# Designing a minibinder for a bacterial potassium/proton antiporter regulatory subunit

A binding site built largely from β-strands poses a chemical problem: a helical partner has to cover exposed hydrophobic side chains without crowding them, while accommodating the polar and charged groups around them. Here the site belongs to a bacterial potassium/proton antiporter regulatory subunit of the CPA2 family, and the partner is an 83-residue minibinder. Every structure and outcome below is computed, and none comes from a binding measurement.

Target sequence: MSNVKETDLIGIGKKYQLETSYGDNVVIVIHDDGRRELYNYDEAENESRCVLTLNDEESRQVAGIIGGLSYKPKALETIEVALDDLMIEWYKVPNESKAITKTIGELEVRKMTGASIIAAINQDETIINPGPDYIISSGITLIVAGKRNHIKLLKQILLDK

Starting binder: SGERIAKERYLKRRVREILEARYEPDYELLDEVMDSAARVMNKYGLDPDKVVYVVEVVAEQMGDDGEAALKILKAIFEDLLAQ

Backbone model:
Amino acid sequence: MSNVKETDLIGIGKKYQLETSYGDNVVIVIHDDGRRELYNYDEAENESRCVLTLNDEESRQVAGIIGGLSYKPKALETIEVALDDLMIEWYKVPNESKAITKTIGELEVRKMTGASIIAAINQDETIINPGPDYIISSGITLIVAGKRNHIKLLKQILLDK
Amino acid sequence: SGERIAKERYLKRRVREILEARYEPDYELLDEVMDSAARVMNKYGLDPDKVVYVVEVVAEQMGDDGEAALKILKAIFEDLLAQ
């Protein structure tokens, strides 16, 4: 989606510019001497403000941290644990799931899949053994249990139903 | 047998240690979780460390919410016992 624009700064180094998905305009200058300068460009005022200056080693450390080499956000991980052939999984319902706005009862999860929904976790609340009237909404995480193939069917129903 | 009793004692100690290290648990609920974990271990003939690992994962995922962690563990083990 966003593209990095590269510009040669003759006698200085290279400049890179991108607009983030959050509307920030980032400018990065890599100097021929190895310094990295990071700027936040304010398009409305046509001004750049230097936010950081890093040497080569510091820039490699920052890139690694930002790139997830030290920590990967939990939203990008699937958490599962196995007890022999039984699985317990934290499944975050995708935003494109067709099950959003439907109730657990409408989906007939246990009957159709053999898997169990142990809990539903939303923003501020954890519901243990949610009932058939529980409405599936965007951003919830379901704790599910069952054999691996049963959980696969449950995920399929949640995504396609 | 003495081996089964030793495994149950070990499992319950480890479960208690993990949950007390993170929370100030409701001890009645903690005892229920410890007992249900032991019953799951015995029902499926499991290495106690596999059951301990489930407890560790749940505790880590629920962060500071010890009440939810204990209730989720109870629900998981009761579901496994009902299988």

The starting binder meets the target mainly through helices 3 and 4. Its nonpolar side chains lie against target V81, L83, L86, I88, W90, I118 and I128, while binder K50 and D79 form salt bridges with target D84 and R110, respectively. Each step makes substitutions in the best design so far and is compared with that design.

## Step 1: A75L+L80F

With A75L+L80F, predicted affinity rises. Both positions lie in binder helix 4. A75 only grazes the target, whereas leucine reaches target I118 and N129. At position 80, leucine contacts target L86, and phenylalanine extends that contact across L83, M87 and I88. Both larger side chains plausibly bury more nonpolar surface, although their contributions cannot be separated. The pair is carried forward.

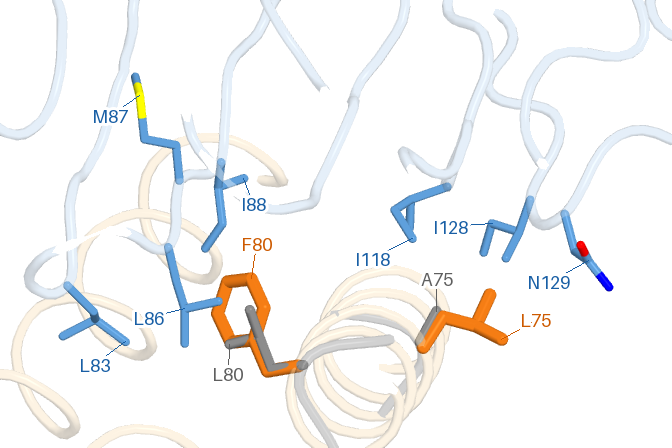
A75L+L80F near target L83, L86, M87, I88, I118 and N129, with old side chains in gray, new ones in orange and target residues in blue. Here and below, any dashes link polar atoms that lie close in one sampled model; a bond that most other predictions lack is treated as absent in the text.

## Step 2: E60Q+F80R

E60Q+F80R is predicted to impair binding severely. Position 60, in helix 3, has no stable target contact with either side chain. Arginine at 80 gains a salt bridge to target D85 and still touches L86, but gives up L83, M87 and I88. Binder Y44 also leaves target L86, and K50 loses its salt bridge. A new charge pair appears to be poor compensation for an aromatic ring among hydrophobic neighbors. Neither substitution is kept.

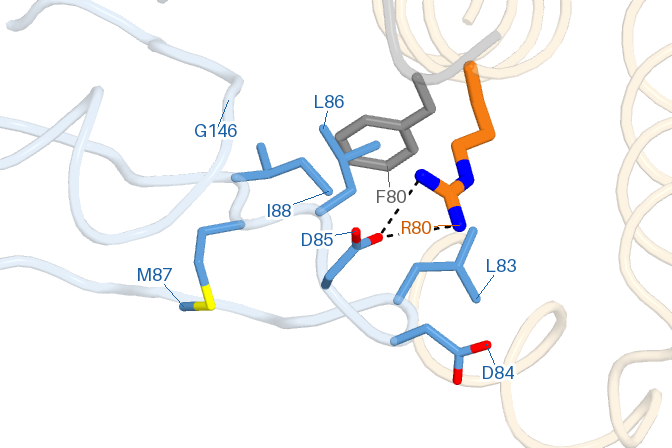
F80R with target L83, D84, D85, L86, M87 and I88.

## Step 3: Y44I+E60Y

The Y44I+E60Y variant is expected to be a much weaker binder. Y44, in helix 2, rests against target L86, while the shorter isoleucine only brushes D84. Tyrosine at 60 finds no lasting partner. Binder L46 loses target L83, F80 loses M87, and the K50 salt bridge disappears. Y44 may therefore support this whole edge of the interface, though E60Y could share the blame. Both are dropped.

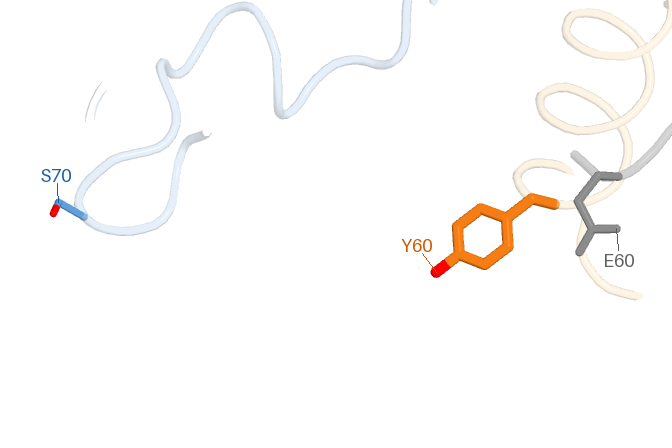
E60Y with target S70.

## Step 4: I72M+A82F

Predicted affinity falls with I72M+A82F, both in helix 4. Methionine at 72 keeps target I118 and I128 but exchanges A119 for I143, and neighboring binder K71 loses I128. A82 lightly touches target R110, whereas phenylalanine makes no persistent contact. Flexible methionine may fit less snugly than branched isoleucine, and the added ring brings no visible benefit. The pair is set aside.

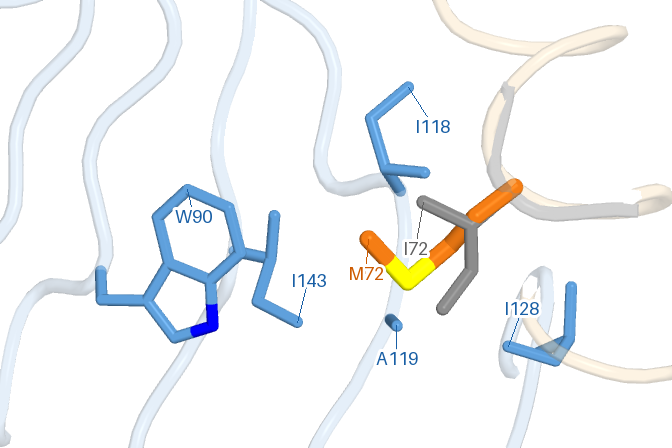
I72M with target W90, I118, A119, I128 and I143.

## Step 5: R14K+L46I

R14K+L46I leaves predicted affinity essentially unchanged. Position 14, in helix 1, stays positively charged and makes no steady contact with the target. At loop position 46, isoleucine contacts target L83 just as leucine does, suggesting that either branched hydrocarbon serves here. The best design so far retains R14 and L46.

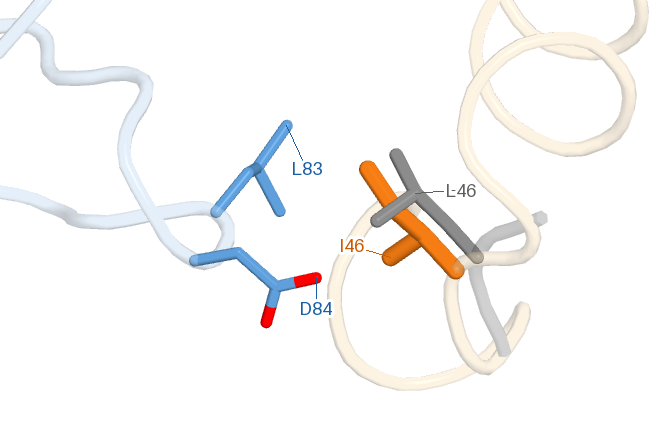
L46I with target L83 and D84.

## Step 6: I76V+D79E

I76V+D79E is expected to help. In helix 4, the smaller valine preserves the contacts of I76 with target I88 and I118. Glutamate at 79 keeps the salt bridge to target R110, the hydrogen bond to S116 and the contact with A145. It loses aspartate's hydrogen bond to the G146 backbone but lies more closely against S116. Elsewhere, binder V54 loses target I88.

The longer acid may reach its partners more comfortably, but the contacts give no clear explanation for the gain. Both substitutions are carried forward.

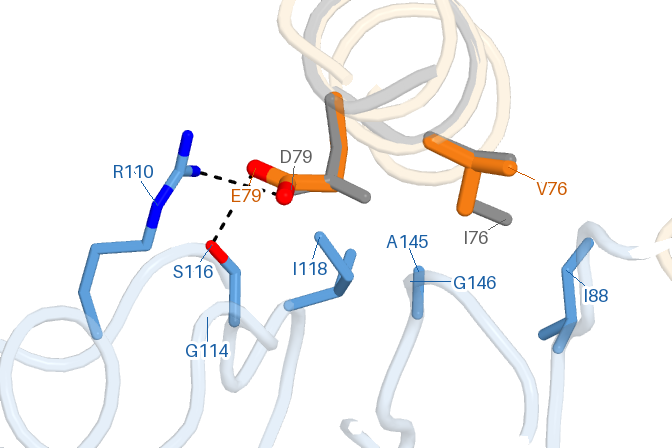
I76V+D79E with target I88, R110, S116, I118, A145 and G146.

## Step 7: V54A

V54A, in helix 3, is predicted to improve binding. Valine touches target V81 and L83, while alanine touches only L83. Although binder Q83 loses target L86, other parts of helix 4 gain: V76 reaches target A145, and F80 reaches A145 and G146.

A smaller side chain may let the binder settle more closely against the strands, and alanine also favors a helix more than valine does. Trimming one residue can thus benefit others. A54 joins the best design so far.

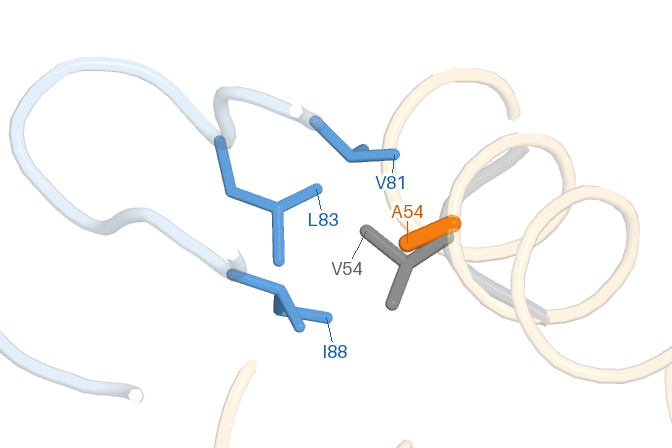
V54A with target V81, L83 and I88.

## Step 8: A68W+Q83T

A68W+Q83T is expected to hurt. Tryptophan at 68, in helix 4, turns a faint contact with target I128 into fuller contact with T126 and I128. At the binder's C-terminus, Q83 hydrogen-bonds to the target G114 backbone and to H150, but the shorter threonine keeps only its contact with K147. Losing those bonds may outweigh the added surface, or the bulky tryptophan may carry its own cost. Neither is retained.

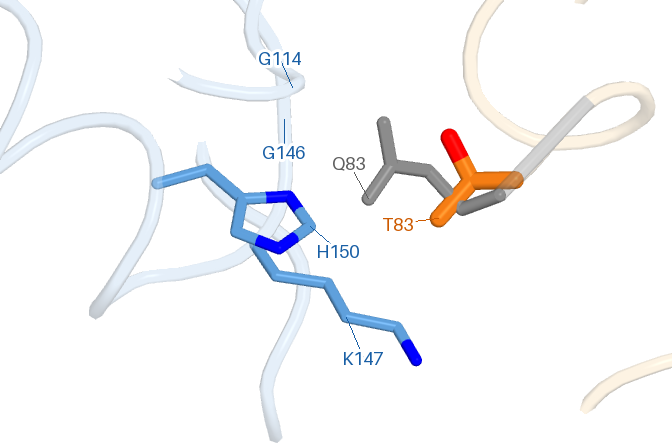
Q83T with target G114, G146, K147 and H150.

## Step 9: Q61R+E79I

Q61R+E79I yields a design expected to be a weaker binder. Arginine at 61, in helix 3, keeps target W90 and trades contact with target I79 for a salt bridge to E77. Isoleucine at binder position 79 touches target S116, I118 and A145, but cannot reproduce glutamate's polar bonds to R110 and S116. Binder F80 also loses A145 and G146, and Q83 loses its bond to G114. Disruption of this polar cluster is a likely cause, and the pair is discarded.

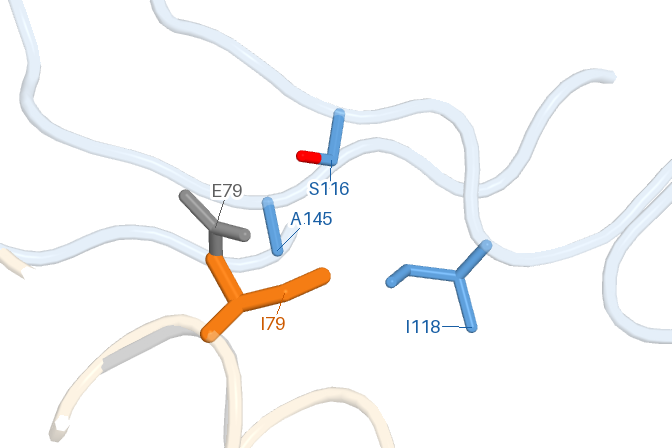
E79I with target S116, I118 and A145.

## Step 10: A54P+F80T

Predicted affinity falls sharply with A54P+F80T. Proline at 54 touches target V81 as well as L83, but lacks the backbone NH that a helix normally uses. Threonine at 80 retains only L83 from the ring's broad patch. Binder V40 and F77 move against target L83, while Y44, L46 and K50 lose their partners, suggesting a rearranged interface. Either substitution could be damaging, and neither is kept.

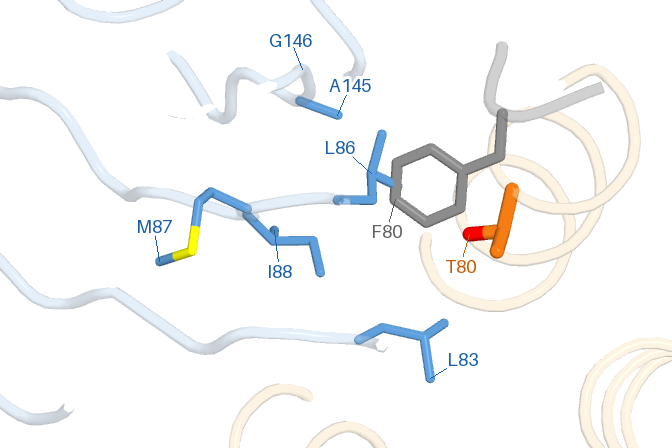
F80T with target L83, L86, M87, I88, A145 and G146.

## Step 11: F80T+A82Q

F80T+A82Q is likewise predicted to impair binding greatly. Threonine only skims target L83 and L86, and glutamine at 82 loses alanine's marginal contact with R110. Again, binder Y44, L46 and K50 lose their usual partners. The same pattern now appears without proline, which points toward F80T as the shared cause: threonine is probably too small and polar to replace the ring. Both are dropped.

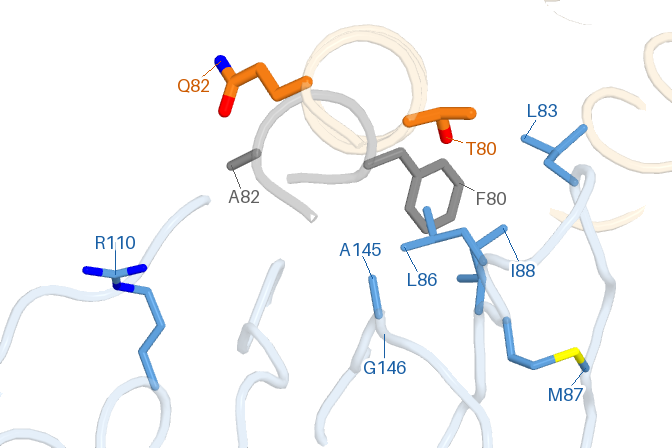
F80T+A82Q with target L83, L86, M87, I88, R110 and A145.

## Step 12: A38V

A38V makes no appreciable difference to predicted affinity. Neither side chain at this helix 2 position has a steady target contact, so the extra hydrocarbon has nothing on the target to cover. Binder V51 gains contact with target L83, without evident benefit. A38 stays.

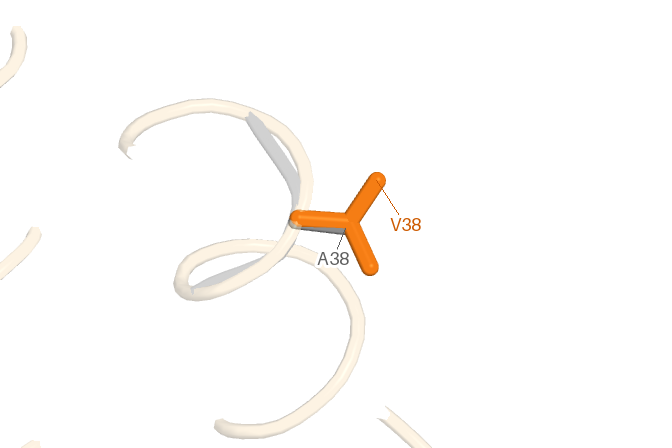
A38V, with no target residue close enough to be drawn.

## Step 13: M62Q

With M62Q, predicted binding is about the same. Methionine in helix 3 rests against target T126, whereas glutamine makes only glancing contacts with W90, I121, T126 and I143. Binder V51 again picks up target L83. Tolerance of a similarly sized polar residue suggests that methionine's hydrophobic contact contributes little. M62 remains in place.

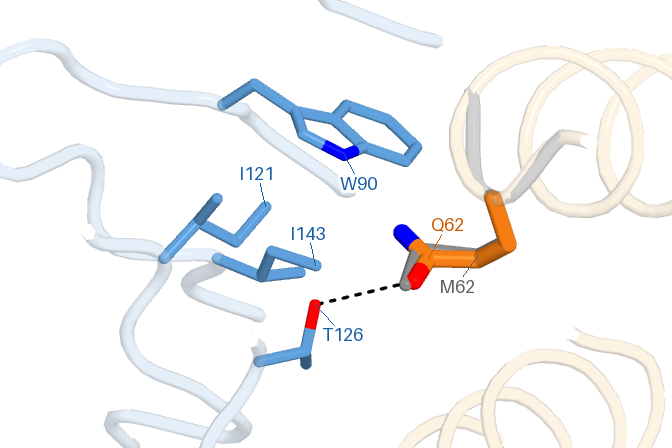
M62Q with target W90, I121, T126 and I143.

## Step 14: A54Y

A54Y is expected to hurt considerably. Tyrosine reaches target V81 and I88 in addition to alanine's partner, L83. However, binder F80 loses L83 and I88, and V57 loses W90. The new ring appears to compete for the surface that F80 occupies and to wedge helix 3 away. This agrees with the predicted benefit of shrinking valine to alanine, and A54 is retained.

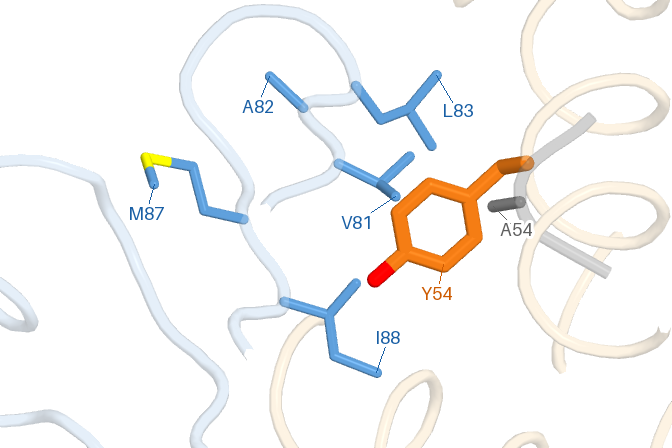
A54Y with target V81, A82, L83, M87 and I88.

## Step 15: E79I+F80M

Predicted affinity falls with E79I+F80M. Isoleucine gives up the polar bonds to target R110 and S116 and makes only light contacts. Methionine holds target L83 and L86 but misses M87, I88, A145 and G146, while binder Y44, L46 and K50 again lose their usual partners. The loss is milder than in the designs with threonine or arginine at 80, perhaps because methionine preserves some hydrophobic contact. The pair is not kept.

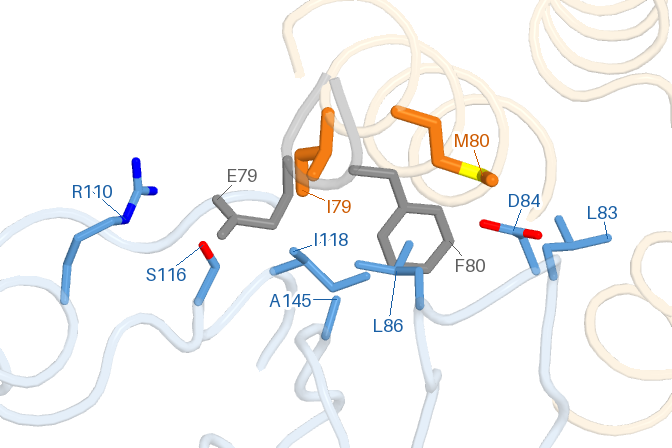
E79I+F80M with target L83, L86, R110, S116, I118 and A145.

## Step 16: Q61V+F80R

The Q61V+F80R design is expected to be a far weaker binder. Valine at 61 preserves glutamine's contacts with target I79 and W90. Arginine at 80 forms salt bridges to target D84 and D85 but keeps only L86 from the ring's patch. Binder K50 loses D84, possibly displaced by the arginine, while Y44 loses L86 and A54 loses L83. As in step 2, charge pairing seems unable to replace hydrophobic contact here. Both substitutions are discarded.

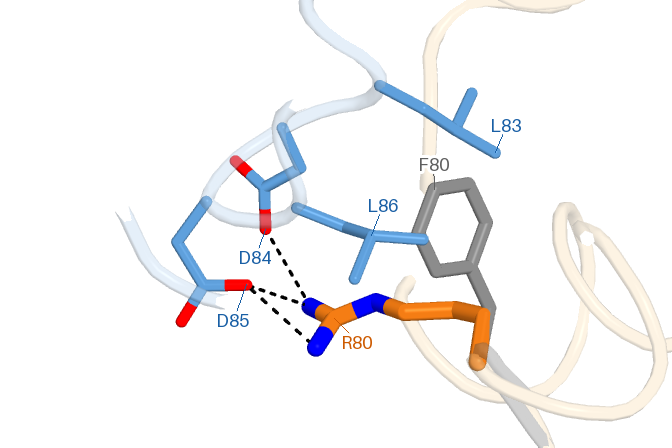
F80R with target L83, D84, D85 and L86.

## Step 17: A68S+E79Q

Predicted affinity holds steady with A68S+E79Q. Serine at 68, like alanine, hardly engages the target. Glutamine at 79 replaces the salt bridge to target R110 with a hydrogen bond, keeps S116 and A145, and adds a bond to the G114 backbone. Set beside the isoleucine variants, this suggests that hydrogen bonding matters more here than negative charge. The best design so far keeps A68 and E79.

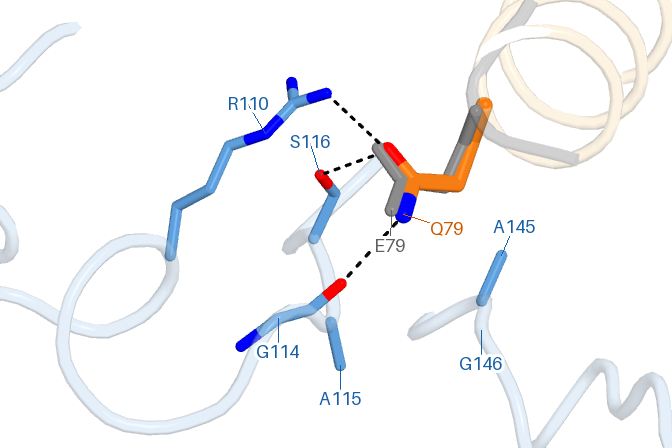
E79Q with target R110, G114, S116 and A145.

## The final design: V54A+A75L+I76V+D79E+L80F

The best design overall combines the substitutions from steps 1, 6 and 7. It is expected to be a much stronger binder than the starting design, and its interface is modelled with confidence.

Final binder: SGERIAKERYLKRRVREILEARYEPDYELLDEVMDSAARVMNKYGLDPDKVVYAVEVVAEQMGDDGEAALKILKLVFEEFLAQ

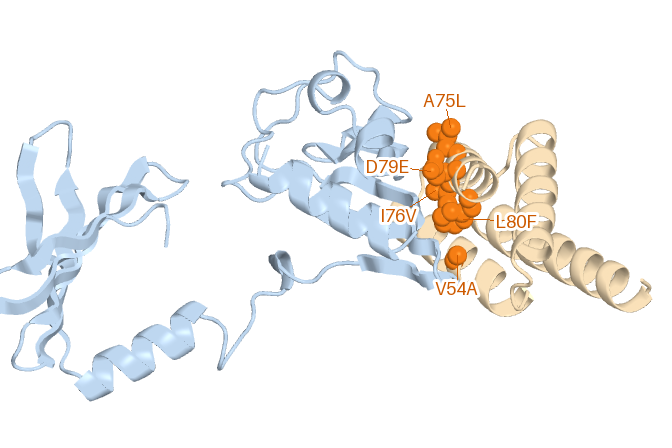
The final complex, with the target in pale blue, the binder in pale orange and side chains that differ from the start as orange spheres.

## What the predictions favor at this site

The predictions favor an aromatic ring at binder position 80, spanning target L83, L86, M87, I88, A145 and G146. Every design that replaces F80 fares worse, although each also carries another substitution. Beside that ring, position 54 is best kept small. Binder Y44, L46 and K50 hold the neighboring edge at target L86, L83 and D84.

Aliphatic side chains suit binder positions 72, 75 and 76 around target I118, while Y53, V57, V58 and Q61 cover the region of target V81 and W90. Binder position 79 favors a long hydrogen-bonding side chain, glutamate or glutamine, facing target R110 and S116. Glutamine at binder position 83 appears useful for reaching target G114 and H150.

The predictions argue against bulk at 54, a small polar or positively charged residue at 80, and a purely hydrophobic residue at 79. The substitutions tried at 14, 38 and 62 offer no predicted gain. Throughout, a new contact is worth judging by what it costs the rest of the interface.